The nanobody covered one face of a β-sheet in a DUF4783 domain-containing protein from Bacteroidales, along with the end of that protein's chain. Aromatic and aliphatic side chains lay across this surface, with charged ones among them. All structures and binding outcomes described here came from computation, and none was measured.

Target sequence: MKVFTKIFTVLSLFVSGVSGYAASDSYDVFVPIAKYLGQGDAEKLSAWFDDNLEITIMSTTNDSSKNQAKQILKAFFSKHTPRSFEISHTASRSNSKYALGFLNAGGEVFEVTIFVSDCGGTYKIQQLKIDRIR

Starting nanobody: QVQLAESGGGLVQAGGSLRLSCAASGRTSGLVVMGWFRQAPGKERDFVAGIALKTGSTYYADSVKGRFTITRDNYKNTLYLQMDSLKPEDTAVYYCKGRIWDEEEFDPEDVWGQGTLVTVSS

Folding the sequences together gives this model.
């Protein structure tokens, strides 16, 4: 004889004081961006670039076209092969979103800052910064 | 506004363990990331470990992965670094760092502790 003991602890304590699961379930533009950063896929990541953006790689800042930024990223990924990328913090206001994350690449950990703005109904990367954590 | 104070450094034999603490005080609500860095004599400051305070995700330099563990105590606003299987190469001044980033600013601000010395003898 087997009894499923469903402990229905509807002890849903009305202790909702720290329900961090209140879902503002809007589309998270950083999901695909984080995926492609972690894969080192500069081609797919560049589809999220605005036509021009600021890209900073290890303290060298370039105001670049989409294609120039893609090539800069390809060069970086060839020297520092990504193994993982995780977003640690995001912030939003108006038409802008910011993300801070950490990239494991080539045996080093890099800090990544991503700024996106809504450009005609689609979020595009306006700034991308990858730097050693110092 | 935010102050960090490290403790727990000292002299230990190779293969031994130490636990570092970093107490955060002041206006800590803006802290989003905390971490440990180290500087050996004559070398640049290197990343050791970090923790994202909202998600609890942890990050480690390859040289310490599997030996060091970063944790935090939210009630005490205290960051810990458990260091096991210590090697002479781990000898350094260890610094705690906090990153402050509120929603109104693009550029985060960093705050540093004064450091605590760890010496690992062979």

Residues are numbered sequentially along each chain, without an antibody numbering scheme. At the outset, the binder's Val32 and Val33 in CDR1 rested against the target's His89 and Phe102, respectively. Its framework residues Phe37, Phe47 and Trp112 lay over the target's Val109, Ile133 and Arg134, while CDR3 reached across to Tyr98 and Arg93. Each round mutated the parent, meaning the best design up to that point, and was judged against it.

In the first round, with Ser57Arg in CDR2 and Phe106Met in CDR3, the complex was predicted to form less readily. Ser57 had grazed the target's Glu86, and Phe106 had leaned on the target's Tyr98. The variant could not be placed reliably on the target, so neither mutation could be singled out, and both were dropped.

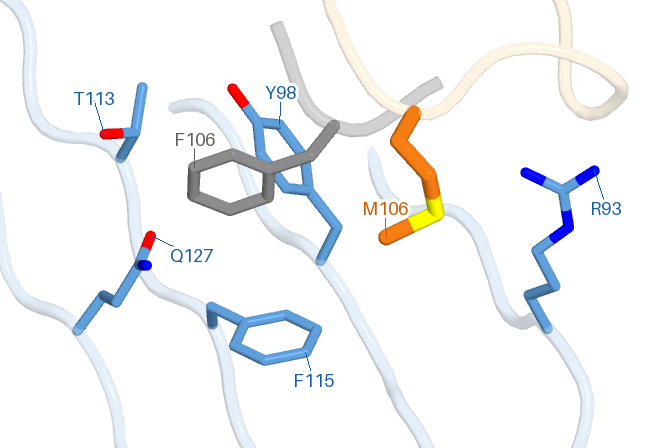
Phe106Met near the target's Arg93, Tyr98 and Phe115, with the old side chain gray, the new one orange and target residues blue. Throughout, dashed lines are the polar contacts of just the one model drawn; the description keeps to bonds found in a majority of the models.

With Val33Ser in CDR1, the binder was expected to bind worse. Valine had offered a nonpolar surface to the ring of the target's Phe102, which a small hydroxyl side chain would probably cover poorly. This remained an inference, since the variant's position on the target was uncertain.

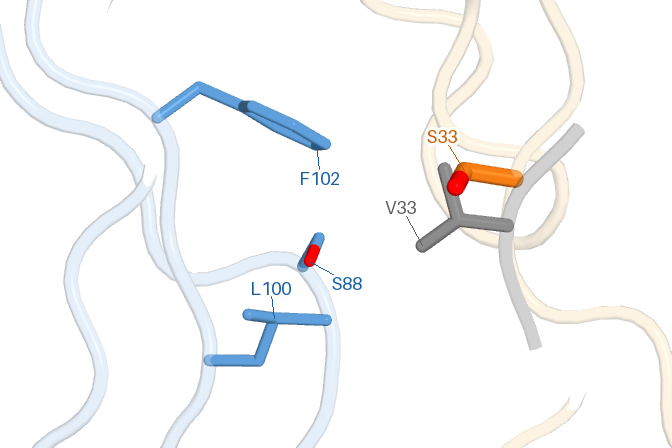
Val33Ser beside the target's Ser88, Leu100 and Phe102.

After Val33Leu and the CDR3 mutation Arg99Ile, modelled binding was looser. The pair put a longer side chain next to the target's Phe102 and removed the group that had formed a salt bridge with its Glu111. Either could have mattered, and again no dependable complex emerged. The starting design remained the parent.

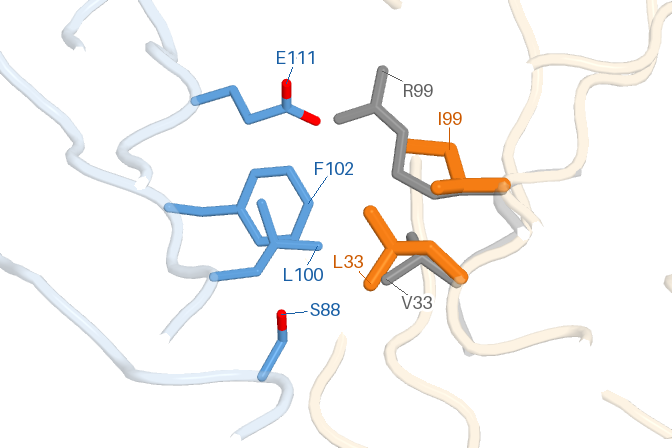
Val33Leu and Arg99Ile, overlaid on the earlier pose, near the target's Phe102 and Glu111.

Arg99Trp alone was a large gain for predicted binding. Arginine had paired with the target's Glu111; tryptophan hydrogen-bonded to that same residue and also settled against Phe102 and Ile133. The indole seemed to suit a mixed site, supplying both an NH donor and a broad nonpolar face. Elsewhere, the binder's Asp107 gained a salt bridge to the target's Lys129, while its Lys97 and Glu104 each lost a hydrogen bond. This variant became the parent.

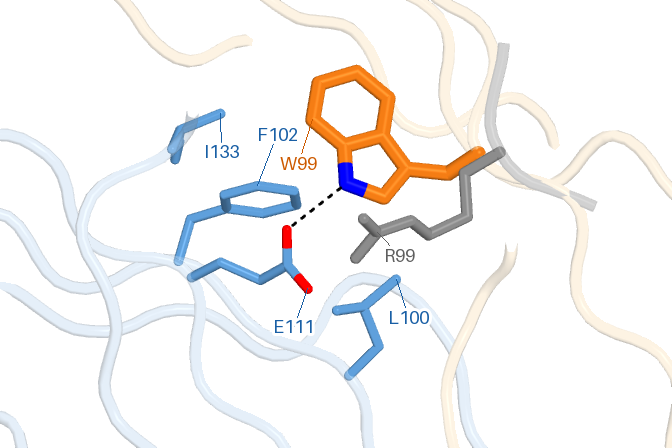
Arg99Trp among the target's Leu100, Phe102, Glu111 and Ile133.

Thr55Leu and Tyr59Asn in CDR2, placed in the parent with Phe106Leu and Asp107Arg in CDR3, left predicted binding about where it was. Leu55 made firmer contact with the target's Ser88, and Asn59 traded tyrosine's contacts with Glu86, Ser88 and Phe102 for a hydrogen bond to Asn104. Leu106 shifted from the target's Tyr98 and Phe115 to Arg93, and Arg107 gave up the bridge to Lys129. Gains and losses may have cancelled, and none of these mutations was kept.

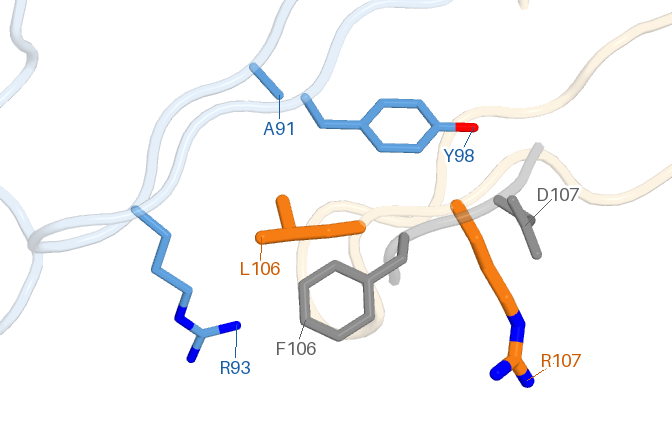
Phe106Leu and Asp107Arg near the target's Ala91, Arg93 and Tyr98, with the parent overlaid on the new pose.

For Leu31Ile, Ser57Gly, Glu103Pro and Asp110Asn together, the forecast was little change. In CDR3, Glu103 had only brushed the target's Ala91 and Arg93, whereas Pro103 formed a backbone hydrogen bond with Arg93. The other positions had faint contact or none, before and after, which may explain their tolerance. The parent was retained.

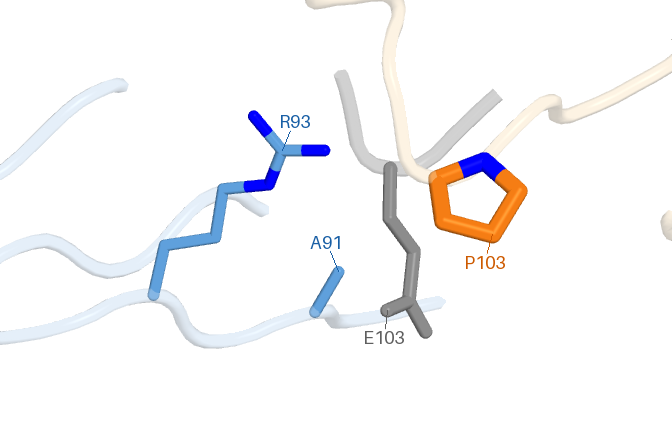
Glu103Pro beside the target's Ala91 and Arg93.

When the binder underwent Ser57Arg by itself, the complex was predicted to form less readily, and the mutation was dropped. Arginine turned a glancing contact with the target's Glu86 into close packing and a salt bridge, so the contacts did not explain the loss. Possibly the ion pair failed to repay the cost of desolvating and ordering a long side chain.

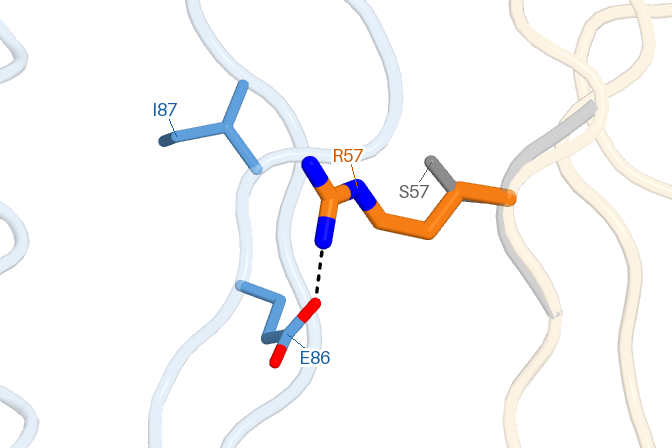
Ser57Arg near the target's Glu86 and Ile87, with the parent overlaid on the new pose.

With Trp99Tyr and Glu103Trp, the binder was expected to bind worse. Tyrosine preserved the hydrogen bond to the target's Glu111 and the contact with Phe102, and it met Leu100, but it no longer reached Ile133. Trp103 spread over the target's Ala91, Arg93 and Tyr98. The smaller ring at 99 or the added bulk at 103 could have been responsible, and neither was carried forward.

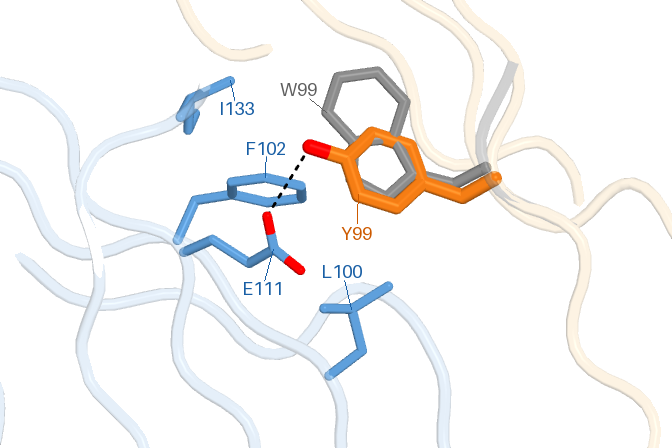
Trp99Tyr among the target's Leu100, Phe102, Glu111 and Ile133.

After Glu103Pro and Pro108Leu, both in CDR3, modelled binding was much tighter. Pro108 had touched the target's Leu100, and leucine extended that contact to Tyr98, while Pro103 stayed off the surface. The binder's Trp101 and Phe106 both gained contact with the target's Ala91, and Phe106 with Ser92 too, although the bridge to Lys129 was among the contacts lost. Fuller nonpolar coverage and a reseated loop were plausible causes, but neither mutation was tested alone. Both entered the new parent.

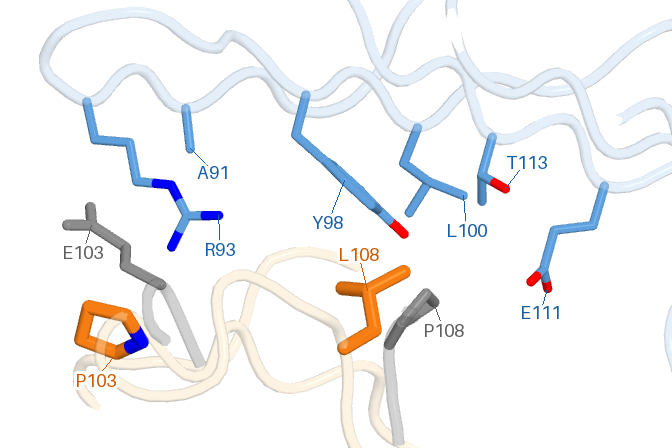
Pro108Leu and Glu103Pro near the target's Ala91, Arg93, Tyr98 and Leu100.

Phe106Arg was a large loss for predicted binding and was discarded. Phenylalanine had nestled among the target's Ala91, Ser92, Arg93, Ser96, Lys97, Tyr98 and Phe115, a site that arginine merely skimmed. The binder's neighboring Asp107 and Leu108 also let go of Tyr98. The site apparently favored a nonpolar occupant, and a positive charge near the target's Arg93 may have added repulsion.

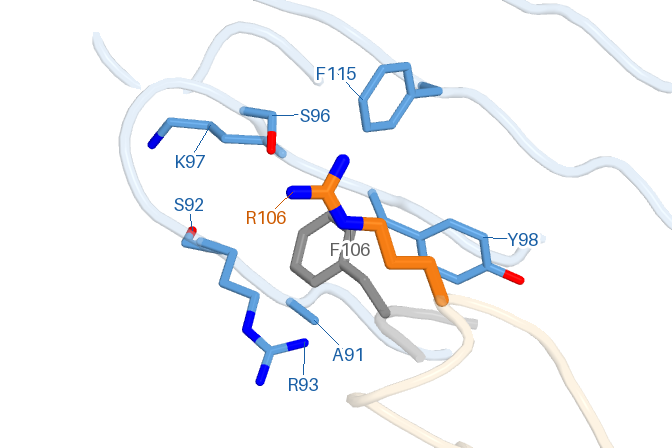
Phe106Arg beside the target's Arg93, Tyr98 and Phe115.

Met34Gln in CDR1 and Leu53Ile in CDR2, placed in the parent, left computed binding essentially unchanged. Neither position engaged the target persistently with either side chain, consistent with the lack of effect. The parent stood.

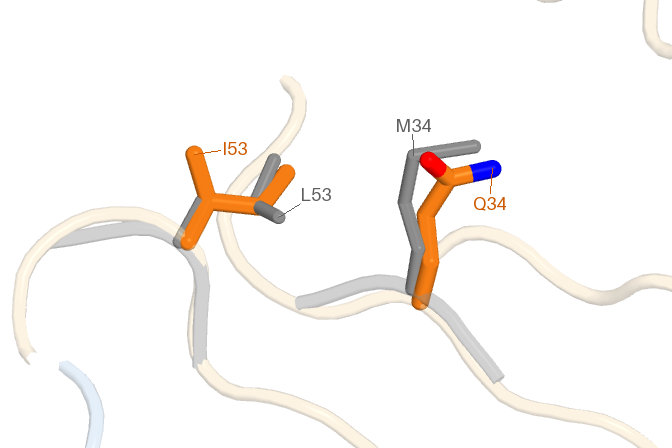
Met34Gln and Leu53Ile, with no target residue near enough to be drawn.

For Leu31Ile, Ala52Gly, Trp99Tyr and Asp110Asn together, the forecast was worse binding. Tyr99 again held the target's Glu111 but missed Ile133. Losing the methyl group at 52 in CDR2 weakened contact with the target's Ser88, and the binder's Phe37 parted from Arg134. Positions 31 and 110 stayed clear of the target. The set was dropped, and a second setback involving Tyr99 cast suspicion on it without isolating its effect.

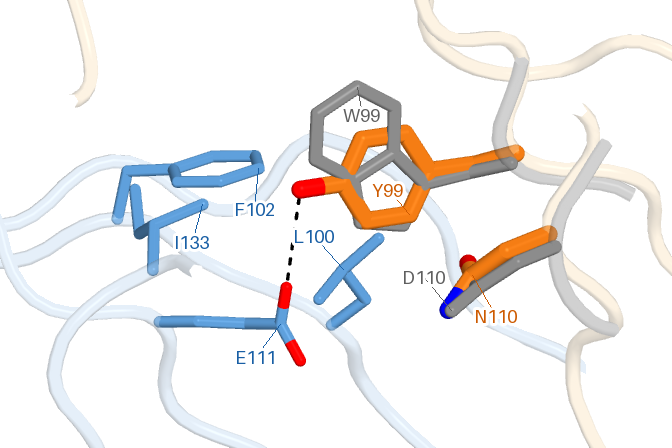
Trp99Tyr and Asp110Asn, with the target's Leu100, Phe102, Glu111 and Ile133.

When the binder underwent Gly30Ser in CDR1, the complex was predicted to form about as readily. Neither glycine nor serine made lasting contact with the target, and the parent stayed as it was.

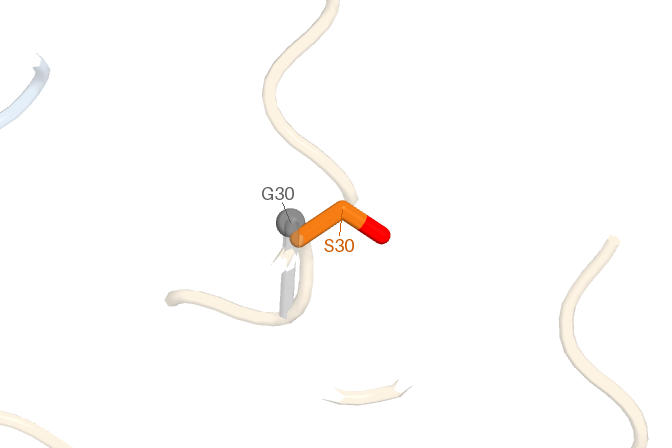
Gly30Ser, with the parent overlaid on the new pose and no target residue close enough to be drawn.

With Leu31Ile, Ser57Gly, Asp107Glu and Leu108Ile, the binder was expected to bind about equally well, and the set was not adopted. Ile108 covered the target's Tyr98 and Leu100 as leucine had, and position 31 remained out of contact. Hydrogen bonds from the binder's Ser57 to Glu86 and from its Asp107 to Tyr98 disappeared, suggesting that neither was essential.

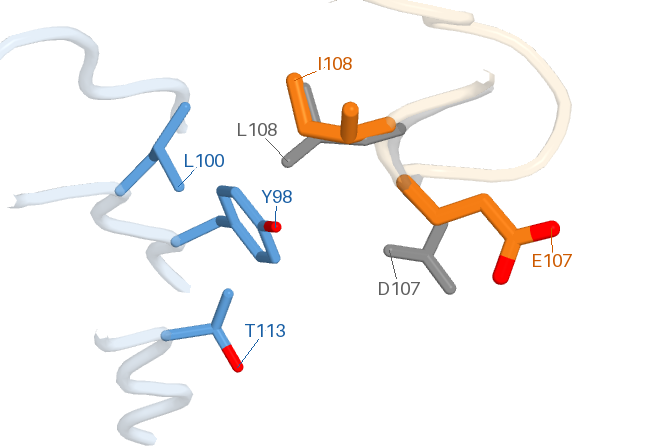
Leu108Ile and Asp107Glu near the target's Tyr98, Leu100 and Thr113.

After Gly30Ser, Leu53Ile, Ile100Val and Leu108Ile, modelled binding was tighter, and all were kept. Only position 108 engaged the target, still at Tyr98 and Leu100. Elsewhere, the binder's Tyr59 gained a hydrogen bond to Glu86 and contact with Val109, while its Glu44 lost a salt bridge to Arg134. Ile100Val in CDR3 was the only mutation not already seen in a neutral round, but it was never isolated. The mutated residues' own contacts did not explain the gain, which may have been indirect.

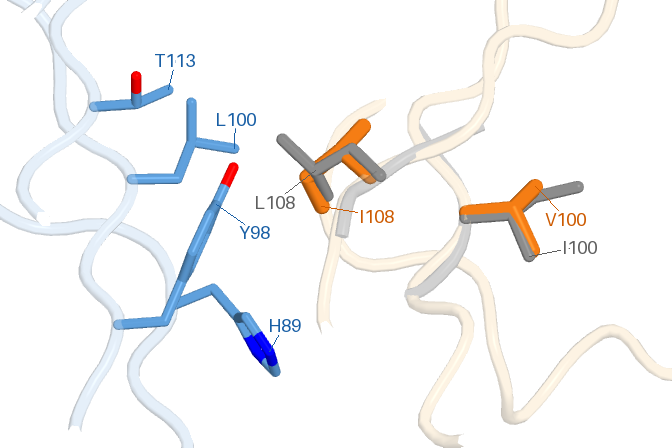
Leu108Ile and Ile100Val near the target's His89, Tyr98, Leu100 and Thr113.

That variant was the best overall, with a confidently modelled interface and far better predicted binding than the start. It carried Gly30Ser, Leu53Ile, Arg99Trp, Ile100Val, Glu103Pro and Pro108Ile.

Final nanobody: QVQLAESGGGLVQAGGSLRLSCAASGRTSSLVVMGWFRQAPGKERDFVAGIAIKTGSTYYADSVKGRFTITRDNYKNTLYLQMDSLKPEDTAVYYCKGWVWDPEEFDIEDVWGQGTLVTVSS

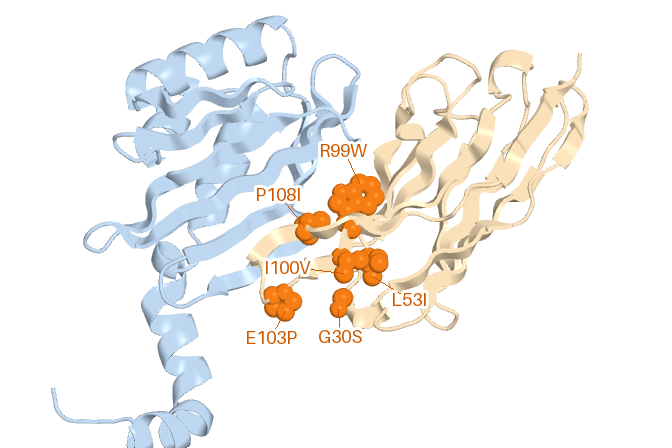
The final complex, with the target pale blue, the binder pale orange and side chains that differ from the start as orange spheres.

The predictions favored a binder that laid nonpolar CDR3 side chains across the target's sheet. Position 99 did best with tryptophan, spanning the target's Phe102 and Ile133 while hydrogen-bonding to Glu111. Position 106 suited phenylalanine beside Tyr98 and Phe115, although leucine was tolerated in one earlier combination. Leucine or isoleucine at 108 covered Tyr98 and Leu100, in designs that also had proline at 103. Around these, the binder's Val33 met Phe102, its Val32 and Trp101 met His89, its Tyr59 reached Glu86, Phe102 and Val109, and its framework aromatics covered the end of the target's chain.

The predictions disfavored arginine at binder positions 57 and 106, serine at 33 and, less certainly, leucine at 33 and isoleucine or tyrosine at 99. On this surface, they rewarded well-fitted nonpolar contact more consistently than salt bridges.